An isoleucine on one of the target's strands is the landmark of this site, met by the starting antibody Fv through both backbone and side chain. The target is an acetolactate synthase 3 regulatory subunit domain protein from Maricaulaceae. All structures and binding outcomes here are computed, and none was measured in an assay.

Target sequence: MTDTIEIAFRPAEGSVLRLIGLVERRGFEVRGLDLPAMRPDADARLKLSVRSREPGRSLETLGAQIARTHGVIGVQTRPAQAIAEGAS

Starting design: VH: QVQLVESGGGSVQPGRSLRLSCEASGFTFSNILMHWVRQPPGKGLEWVSSINPAGDDTAYADSVKGRFTISRDNARNSLYLQMNSLRLEDTAFYYCAKPFFIPGRPDSMIFYWGQGTLVTVSS VL: QSVLTQPPSASGTPGQRVTISCSGSSSNTVRNLGYWYQQLPGTAPKLLIYRGKPASSGVPDRFSGSRSGTSASLAISGLRSEDEADYYCAASDRNSPFRQVFGTGTKVTVL

Structure prediction before any mutation:
């Protein structure tokens, strides 16, 4: 259906808006957003459902751009048909 | 599927240098923070260093600051630890370690460990 | 600075319940408290408990974790000889999210 991006990050002022803005600026439309309540004693996560605005946009390239953003611990991209990296 | 293979351990005299490598596979290496953790034989675990996905933000334990340098080569899926001015107390197994993304629960805590490479510093 | 203190050892006979404490100096010094690693003799550590729960279906349900304030606890019910190992709690440093903090370690012996 849509591609997904999961981001682990250390929350700071403006972090969530900065991440969403990066995705939009790189030519992906945000179709869904899941941001569990952030807690002072845990890392934060953001899950985005996205769709490329134009053919040929690379989800992996977007993931690499997100990974360079300050405070990002890790990024996992999943094309709509990919098998997710699982926990056992 | 996730594999972390350390190499480069060995025996060296105090004051010498050694470079550890970790070859990673089974995940998108360039997208995730990586750790080095050490364990002196018969003793506890000690975090050594970490590096962000891009390789431009690093952290070190106080005991190794100024002597050890963590780096990564994302094109080669490799993590490195350059260890200079080695001391007797640096004798340990050195583990390459990776956090894990589980849908809904990503964090920085270690989920996967390599099998370790032994560094022995002795005169 | 951040320190997680565990008893150096714990023991029990087969079938008993063993608990291992993990105490920090203050809850405002660590994040992600509630991870536990098991290290069998001669092997690398493996993740046992992820935020209080078994980390995978390969971890028996008799392992459980709990957390209260600046402390965490690992419980092993129905102790078995294969549980003889070293156990480490872990968290991350609040001021340095890259820095991992390990407990001092507990050797569990099955009598």
């Amino acid at each position: 259906m849509t591609d997904t991006i999961e981001i682990a990050f250390r929350p700071a002022e403006g972090s969530v808006l900065r991440l969403i803005g990066l995705v939009e600026r790189r030519g992906f439309e945000v179709r869904g957003l899941d941001l569990p309540a952030m807690r002072p004693d845990a890392d934060a996560r953001l899950k985005l459902s996205v769709r490329s605005r134009e053919p040929g946009r690379s989800l992996e390239t977007l993931g690499a751009q997100i990974a360079r953003t300050h405070g990002v611990i890790g990024v996992q991209t999943r094309p709509a048909q990919a098998i997710a990296e699982g926990a056992s | 599927q996730v594999q972390l293979v350390e190499s480069g351990g060995g025996s060296v005299q105090p004051g010498r240098s050694l470079r550890l490598s970790c070859e990673a596979s089974g995940f998108t290496f360039s997208n995730i923070l990586m750790h080095w953790v050490r364990q002196p034989p018969g003793k506890g675990l000690e975090w050594v260093s970490s590096i962000n996905p891009a390789g431009d933000d690093t952290a070190y334990a106080d005991s190794v600051k100024g002597r050890f340098t963590i780096s990564r080569d994302n094109a080669r899926n490799s993590l490195y630890l350059q260890m200079n001015s080695l001391r007797l107390e640096d004798t340990a197994f050195y583990y390459c370690a990776k956090p894990f993304f589980i849908p809904g629960r990503p964090d920085s805590m270690i989920f996967y460990w390599g099998q370790g490479t032994l560094v022995t510093v002795s005169s | 600075q951040s320190v997680l203190t565990q008893p150096p050892s714990a023991s029990g006979t087969p079938g008993q319940r063993v608990t291992i404490s993990c105490s920090g100096s203050s809850s405002n010094t660590v994040r992600n408290l509630g991870y536990w690693y098991q290290q069998l003799p001669g092997t690398a550590p493996k993740l046992l408990i992820y935020r209080g729960k078994p980390a995978s279906s390969g971890v028996p349900d008799r392992f459980s974790g709990s957390r209260s304030g600046t402390s965490a606890s690992l419980a092993i019910s129905g102790l078995r000889s294969e549980d003889e190992a070293d156990y480490y709690c872990a968290a991350s440093d609040r001021n340095s999210p890259f820095r991992q903090v390990f407990g001092t370690g507990t050797k569990v012996t099955v009598l």

Numbering is sequential along each chain, and residues without a heavy-chain or light-chain label belong to the target. The isoleucine is Ile73. Around it lie Val75, a helix bearing Glu60 to Arg68, and a charged stretch including Asp41, Asp43 and Arg45. Each trial is compared with the working design, the best so far.

## Trial 1

Tyrosine goes in place of heavy-chain Asn31, which touches Val75; glycine in place of heavy-chain Asp107, against Asp43; and tyrosine in place of light-chain Arg94, hydrogen-bonded to the Pro40 backbone. The combination is predicted to improve binding and becomes the working design. Heavy-chain Tyr31 keeps the backbone bond to Val75, reaches Gly63 and Ala64, and hydrogen-bonds to the Glu60 backbone. The other two make only slight contact. Covering the helix and removing an acid beside Asp43 may both contribute.

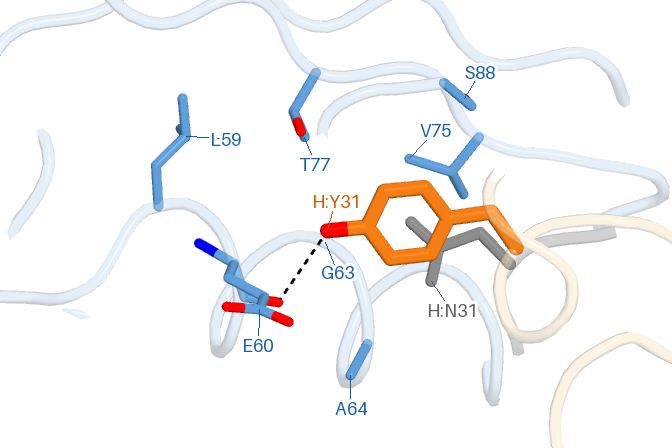
Tyrosine (orange) in place of heavy-chain Asn31 (gray), with target residues including Glu60, Gly63, Ala64 and Val75 in blue. In every panel, a dashed line is a polar contact in that particular model; the text goes by what most predictions agree on, which may be fewer bonds.

## Trial 2

This trial has tyrosine in place of heavy-chain Ile32, aspartate in place of light-chain Ser96 and leucine in place of light-chain Phe98. The old residues graze the Ile73 strand, Arg10 and Val72, respectively. The predicted effect is negative, and the set is dropped. Light-chain Asp96 gains a salt bridge to Arg10, but light-chain Arg31 leaves Arg10 and heavy-chain Ser108 leaves Ile73, losses that may outweigh it.

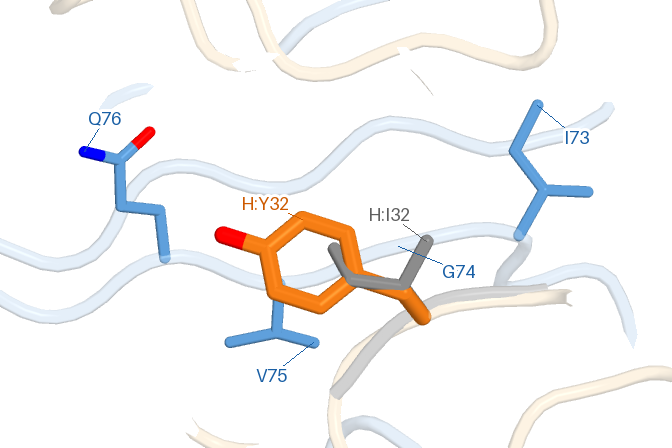
Tyrosine in place of heavy-chain Ile32, with Ile73, Gly74, Val75 and Gln76.

## Trial 3

Phenylalanine goes in place of heavy-chain Tyr31, which spans the helix and Val75, and methionine in place of heavy-chain Phe111, which has no steady target contact. The pair is expected to enhance affinity and is carried forward. The new ring gives up the hydrogen bond to Glu60 and rests against that residue instead, while the methionine stays clear of the target. This patch may prefer a wholly nonpolar ring, though the trial cannot separate the replacements.

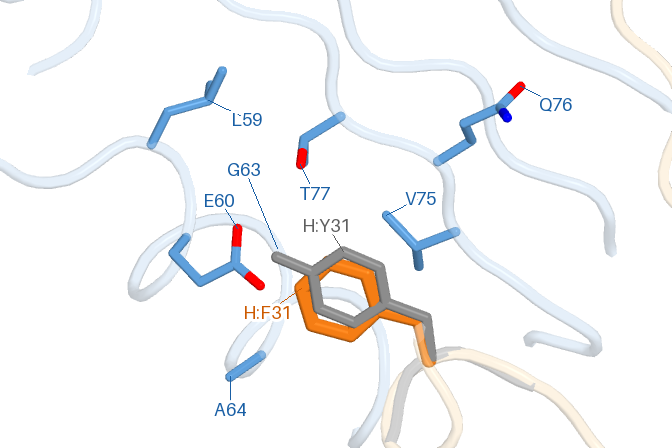
Phenylalanine in place of heavy-chain Tyr31, with Glu60, Gly63, Ala64 and Val75.

## Trial 4

Valine goes in place of heavy-chain Pro53, on Ala67 and Ile73; aspartate in place of heavy-chain Phe101, on Ala8 and Gly74 through Gln76; and asparagine in place of light-chain Ser96, whose backbone bonds to Arg10. This is predicted to be severely damaging and is discarded. The aspartate holds no steady contact, the valine retains only Ala67, and the backbone bond from heavy-chain Leu33 to Ile73 disappears. Trading a broad hydrophobic ring for a small acid is a plausible contributor.

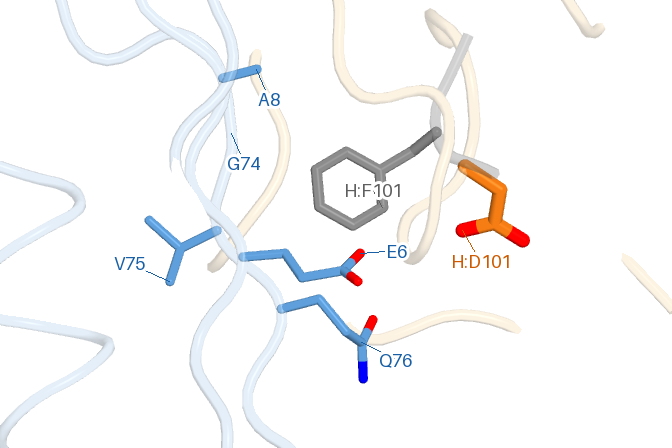
Aspartate in place of heavy-chain Phe101, with Ala8, Gly74, Val75 and Gln76.

## Trial 5

Aspartate goes in place of both light-chain Arg31, which contacts Arg10, Pro40 and Asp41, and light-chain Ser92, which has no steady contact. Tyrosine goes in place of light-chain Phe98, loosely near Arg10, Val72 and Ile73. The set is predicted to impair binding and is not kept. The antibody shifts: the tyrosine meets Ile73, but light-chain Asp31 only brushes Arg39, and heavy-chain Pro106 loses Ala8 and Arg45. Relieving repulsion near Arg10 apparently does not repay the lost packing.

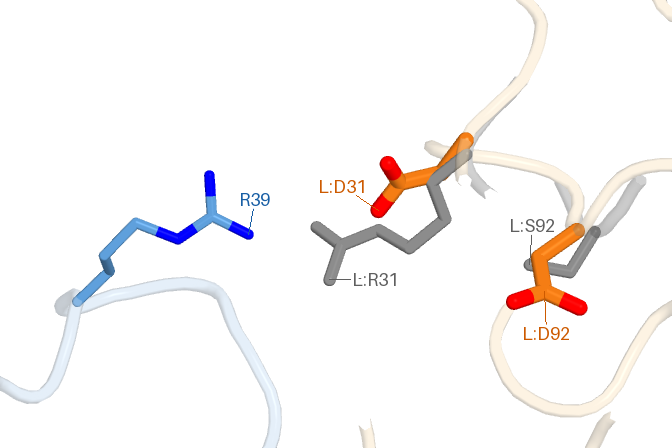
Aspartate in place of light-chain Arg31 and Ser92, with Arg39 and the old binder laid onto the new pose.

## Trial 6

Leucine goes in place of heavy-chain Phe31, on the helix and Val75. Aspartate goes in place of both heavy-chain Gly107, which skims Asp43, and heavy-chain Met111, without steady contact. Affinity is expected to fall, so the working design stands. The leucine no longer reaches Glu60, and heavy-chain Asp107 puts negative charge against Asp43. Either could cost binding.

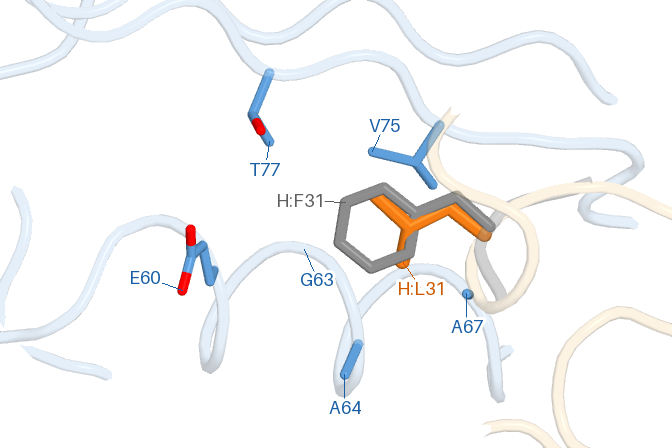
Leucine in place of heavy-chain Phe31, with Glu60, Gly63, Ala64 and Val75.

## Trial 7

Serine goes in place of heavy-chain Ala54, against Arg68; asparagine in place of heavy-chain Asp56, loosely near Arg68; and isoleucine in place of heavy-chain Phe101, on Ala8 and Gly74 through Gln76. The predicted effect is strongly negative, and all are dropped. The serine keeps Arg68, the asparagine loses it, and the isoleucine merely grazes Gln76. Hydrophobicity without a ring's reach seems insufficient there, although the lost charge near Arg68 may also matter.

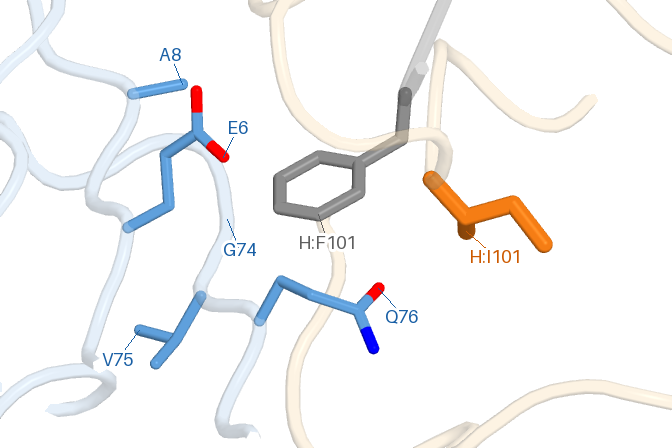
Isoleucine in place of heavy-chain Phe101, with Ala8, Gly74, Val75 and Gln76.

## Trial 8

Asparagine goes in place of heavy-chain Phe31, on the helix and Val75. Aspartate goes in place of heavy-chain Gly107 and isoleucine in place of heavy-chain Met109, both of which lightly touch Asp43. The set is predicted to be very harmful and is left behind. The asparagine adds a hydrogen bond to the Val75 backbone but abandons the helix. That lost coverage, with an acid again near Asp43, may explain the decline.

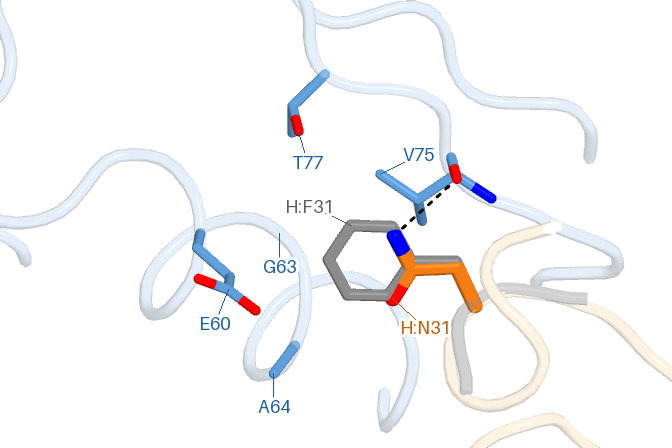
Asparagine in place of heavy-chain Phe31, with Glu60, Gly63, Ala64 and Val75.

## Trial 9

Leucine goes in place of heavy-chain Ile32, which skims Ile73 through Val75, and threonine in place of heavy-chain Pro106, which lies against Glu6, Ala8 and Arg45. The pair is expected to reduce affinity and is not adopted. The leucine behaves much as before, but the threonine keeps only a faint touch on Arg45. Proline's compact, rigid ring probably helps seat CDR-H3.

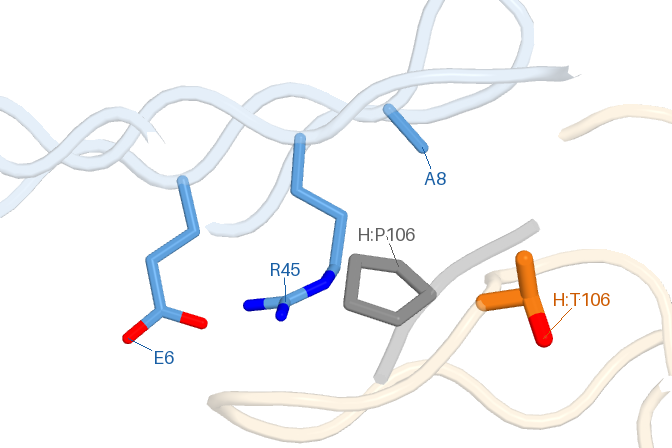
Threonine in place of heavy-chain Pro106, with Glu6, Ala8 and Arg45.

## Trial 10

The sole replacement is tyrosine in place of heavy-chain Phe31, which covers Glu60, Gly63, Ala64 and Val75. It is predicted to impair binding, so phenylalanine stays. The hydrogen bond to the Glu60 backbone returns at the expense of packing there. This isolates the hydroxyl, whose bond may not repay the cost of shedding water.

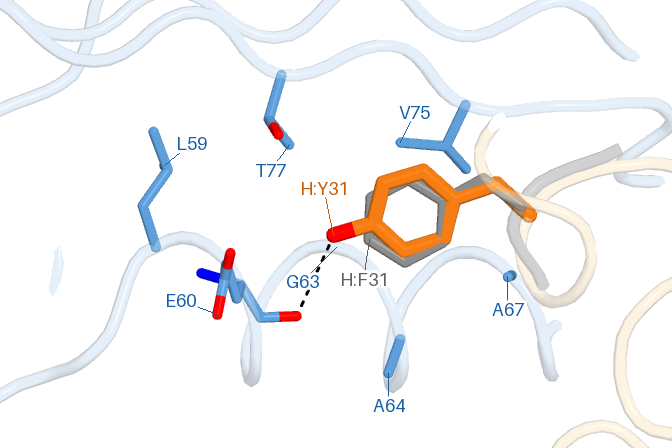
Tyrosine in place of heavy-chain Phe31, with Glu60, Gly63, Ala64 and Val75.

## Trial 11

Threonine goes in place of heavy-chain Ser108, which touches Ile73 and bonds to Asp43 through both backbone and side chain. The replacement is predicted to be damaging and is dropped. The backbone bond goes, as does a bond from light-chain Asn32 to the Asp43 backbone. The added methyl may crowd this polar junction.

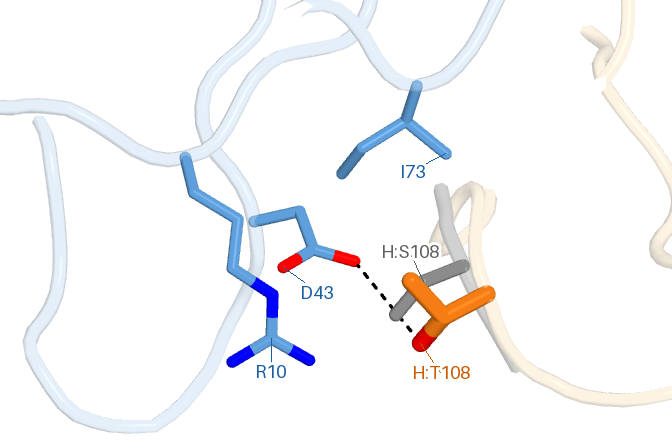
Threonine in place of heavy-chain Ser108, with Arg10, Asp43 and Ile73.

## Trial 12

Glutamine goes in place of heavy-chain Arg105, which has only glancing contact with Glu6 and Arg45. This is predicted to improve binding greatly and becomes the working design. The pose shifts, and the glutamine's backbone bonds to Arg45. Heavy-chain Phe101 trades Val75 and Gln76 for Arg45, heavy-chain Pro53 gains Val72, and heavy-chain Asp57 forms a salt bridge with Arg10. Removing a positive charge near Arg45 probably lets CDR-H3 settle around it.

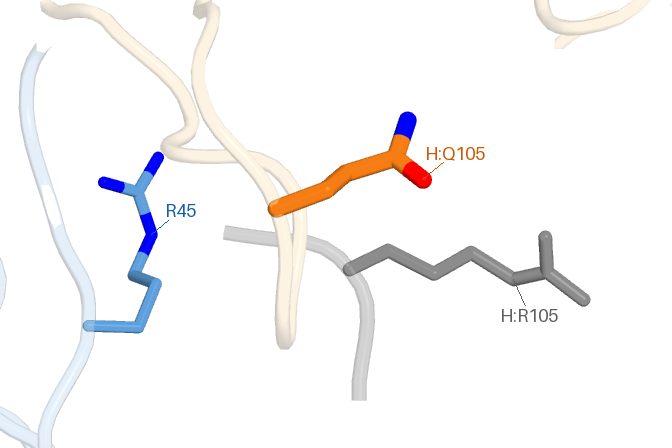
Glutamine in place of heavy-chain Arg105, with Arg45 and the old binder laid onto the new pose.

## Trial 13

Asparagine goes in place of heavy-chain Gly107, whose backbone now bonds to Asp43 and Arg45. Affinity is expected to drop sharply, so glycine remains. The asparagine makes no steady contact, and heavy-chain Pro106 loses Ala42. Even a neutral side chain seems to prevent the close backbone approach that glycine allows.

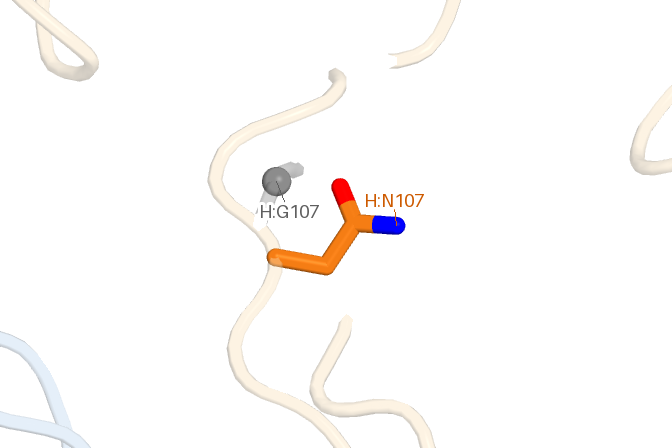
Asparagine in place of heavy-chain Gly107, with the old binder laid onto the new pose and no target residue close enough to draw.

## Trial 14

Phenylalanine goes in place of heavy-chain Pro106, now against Ala42 and Asp43. It is predicted to be highly damaging and is discarded. The ring finds Glu6, Ala8 and Gly74 in a shifted pose, while heavy-chain Phe101 loses Ala8 and the Arg10 salt bridge breaks. The two rings may compete for one surface, and the loop also loses proline's stiffness.

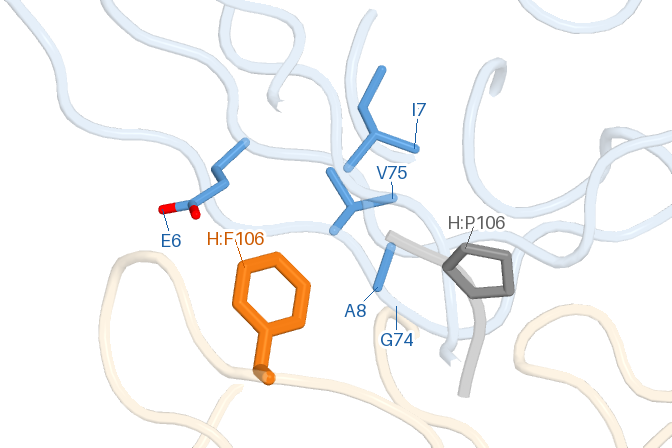
Phenylalanine in place of heavy-chain Pro106, with Glu6, Ala8 and Gly74 and the old binder laid onto the new pose.

## Trial 15

Aspartate goes in place of heavy-chain Pro53, nestled against Ala67, Val72 and Ile73, and arginine in place of heavy-chain Ile102, whose backbone bonds to Arg45. The predicted effect is strongly negative, and neither is kept. The complex cannot be modelled reliably, so the new contacts are unknown. An acid on a nonpolar patch and a positive charge near Arg45 are both plausible liabilities.

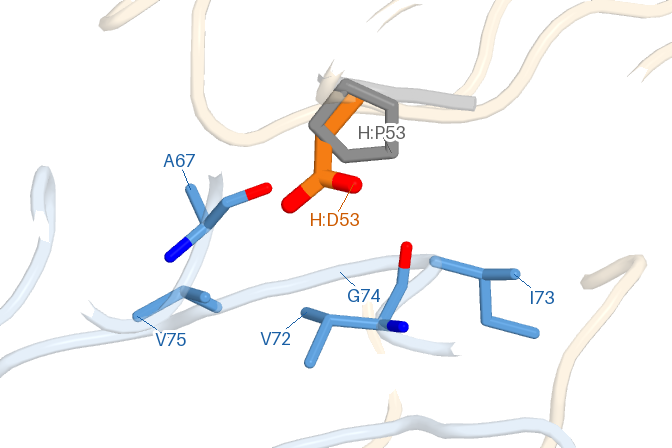
Aspartate in place of heavy-chain Pro53, with Ala67, Val72 and Ile73 and the variant laid onto the earlier pose.

## Trial 16

Lysine goes in place of heavy-chain Gly104, which brushes Pro36 and Arg45, and phenylalanine in place of heavy-chain Pro106, on Ala42 and Asp43. The pair is predicted to impair binding severely and is dropped. The pose moves, both new residues only graze Arg45, and heavy-chain Phe101 and Ile102 lose their hold on it. Charge repulsion may contribute, but the phenylalanine alone is already predicted to be very harmful.

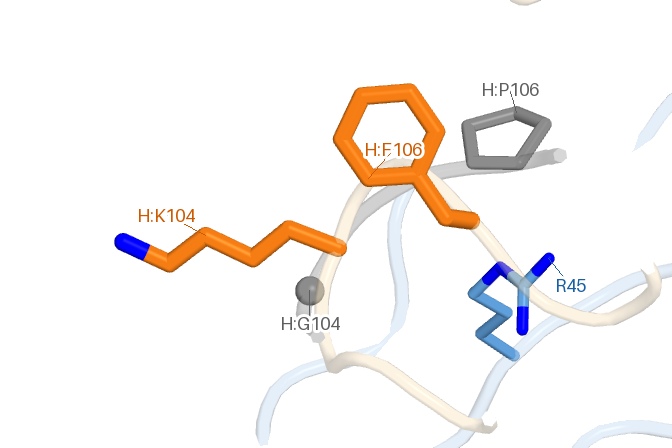
Lysine in place of heavy-chain Gly104 and phenylalanine in place of heavy-chain Pro106, with Arg45 and the old binder laid onto the new pose.

## Trial 17

Lysine goes in place of heavy-chain Leu33, which meets Ile73 through backbone and side chain, and isoleucine in place of light-chain Tyr94, loosely near Pro40 and Asp41. A large loss of affinity is expected, and the working design stands. The lysine keeps both Ile73 contacts, though heavy-chain Pro106 loses Ala42. The contacts explain little; burying a charge against Ile73 is one possible cost.

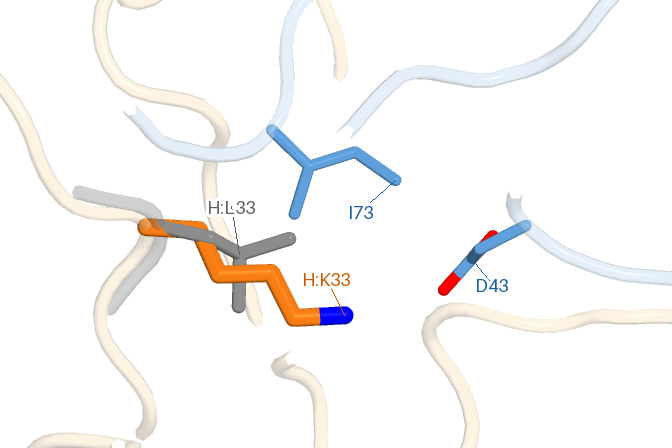
Lysine in place of heavy-chain Leu33, with Asp43 and Ile73.

## What this target wants

The best design comes from trial 12 and is predicted to bind far better than the start, with a confidently modelled interface. It carries heavy-chain Phe31, Gln105, Gly107 and Met111, and light-chain Tyr94.

Final design: VH: QVQLVESGGGSVQPGRSLRLSCEASGFTFSFILMHWVRQPPGKGLEWVSSINPAGDDTAYADSVKGRFTISRDNARNSLYLQMNSLRLEDTAFYYCAKPFFIPGQPGSMIMYWGQGTLVTVSS VL: QSVLTQPPSASGTPGQRVTISCSGSSSNTVRNLGYWYQQLPGTAPKLLIYRGKPASSGVPDRFSGSRSGTSASLAISGLRSEDEADYYCAASDYNSPFRQVFGTGTKVTVL

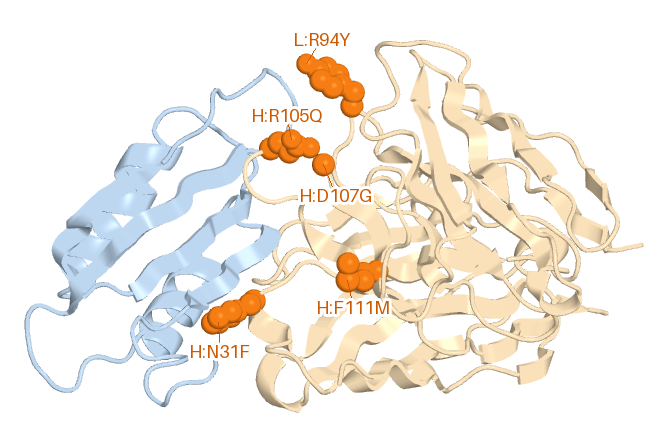
The final complex, target pale blue and binder pale orange, with side chains that differ from the start as orange spheres.

The predictions favor CDR-H1 backbone pairing with Ile73 and Val75, surrounded by nonpolar side chains: heavy-chain Phe31 on the helix, heavy-chain Leu33 and Pro53 at Ile73, and heavy-chain Phe101 across Ala8, Arg45 and Ile73. Evidence for the last three comes only from combined replacements.

At Asp43 and Arg45, they favor an uncharged CDR-H3 tip that bonds through its backbone, with heavy-chain Gln105, Pro106 and Gly107, each supported by a single replacement. Heavy-chain Asp57 adds a modelled salt bridge to Arg10.

They disfavor positive charge near Arg45, acids beside Asp43, charges on the nonpolar patches and added bulk at heavy-chain positions 106 to 108. An extra hydrogen bond or salt bridge is not expected to help when it displaces good packing.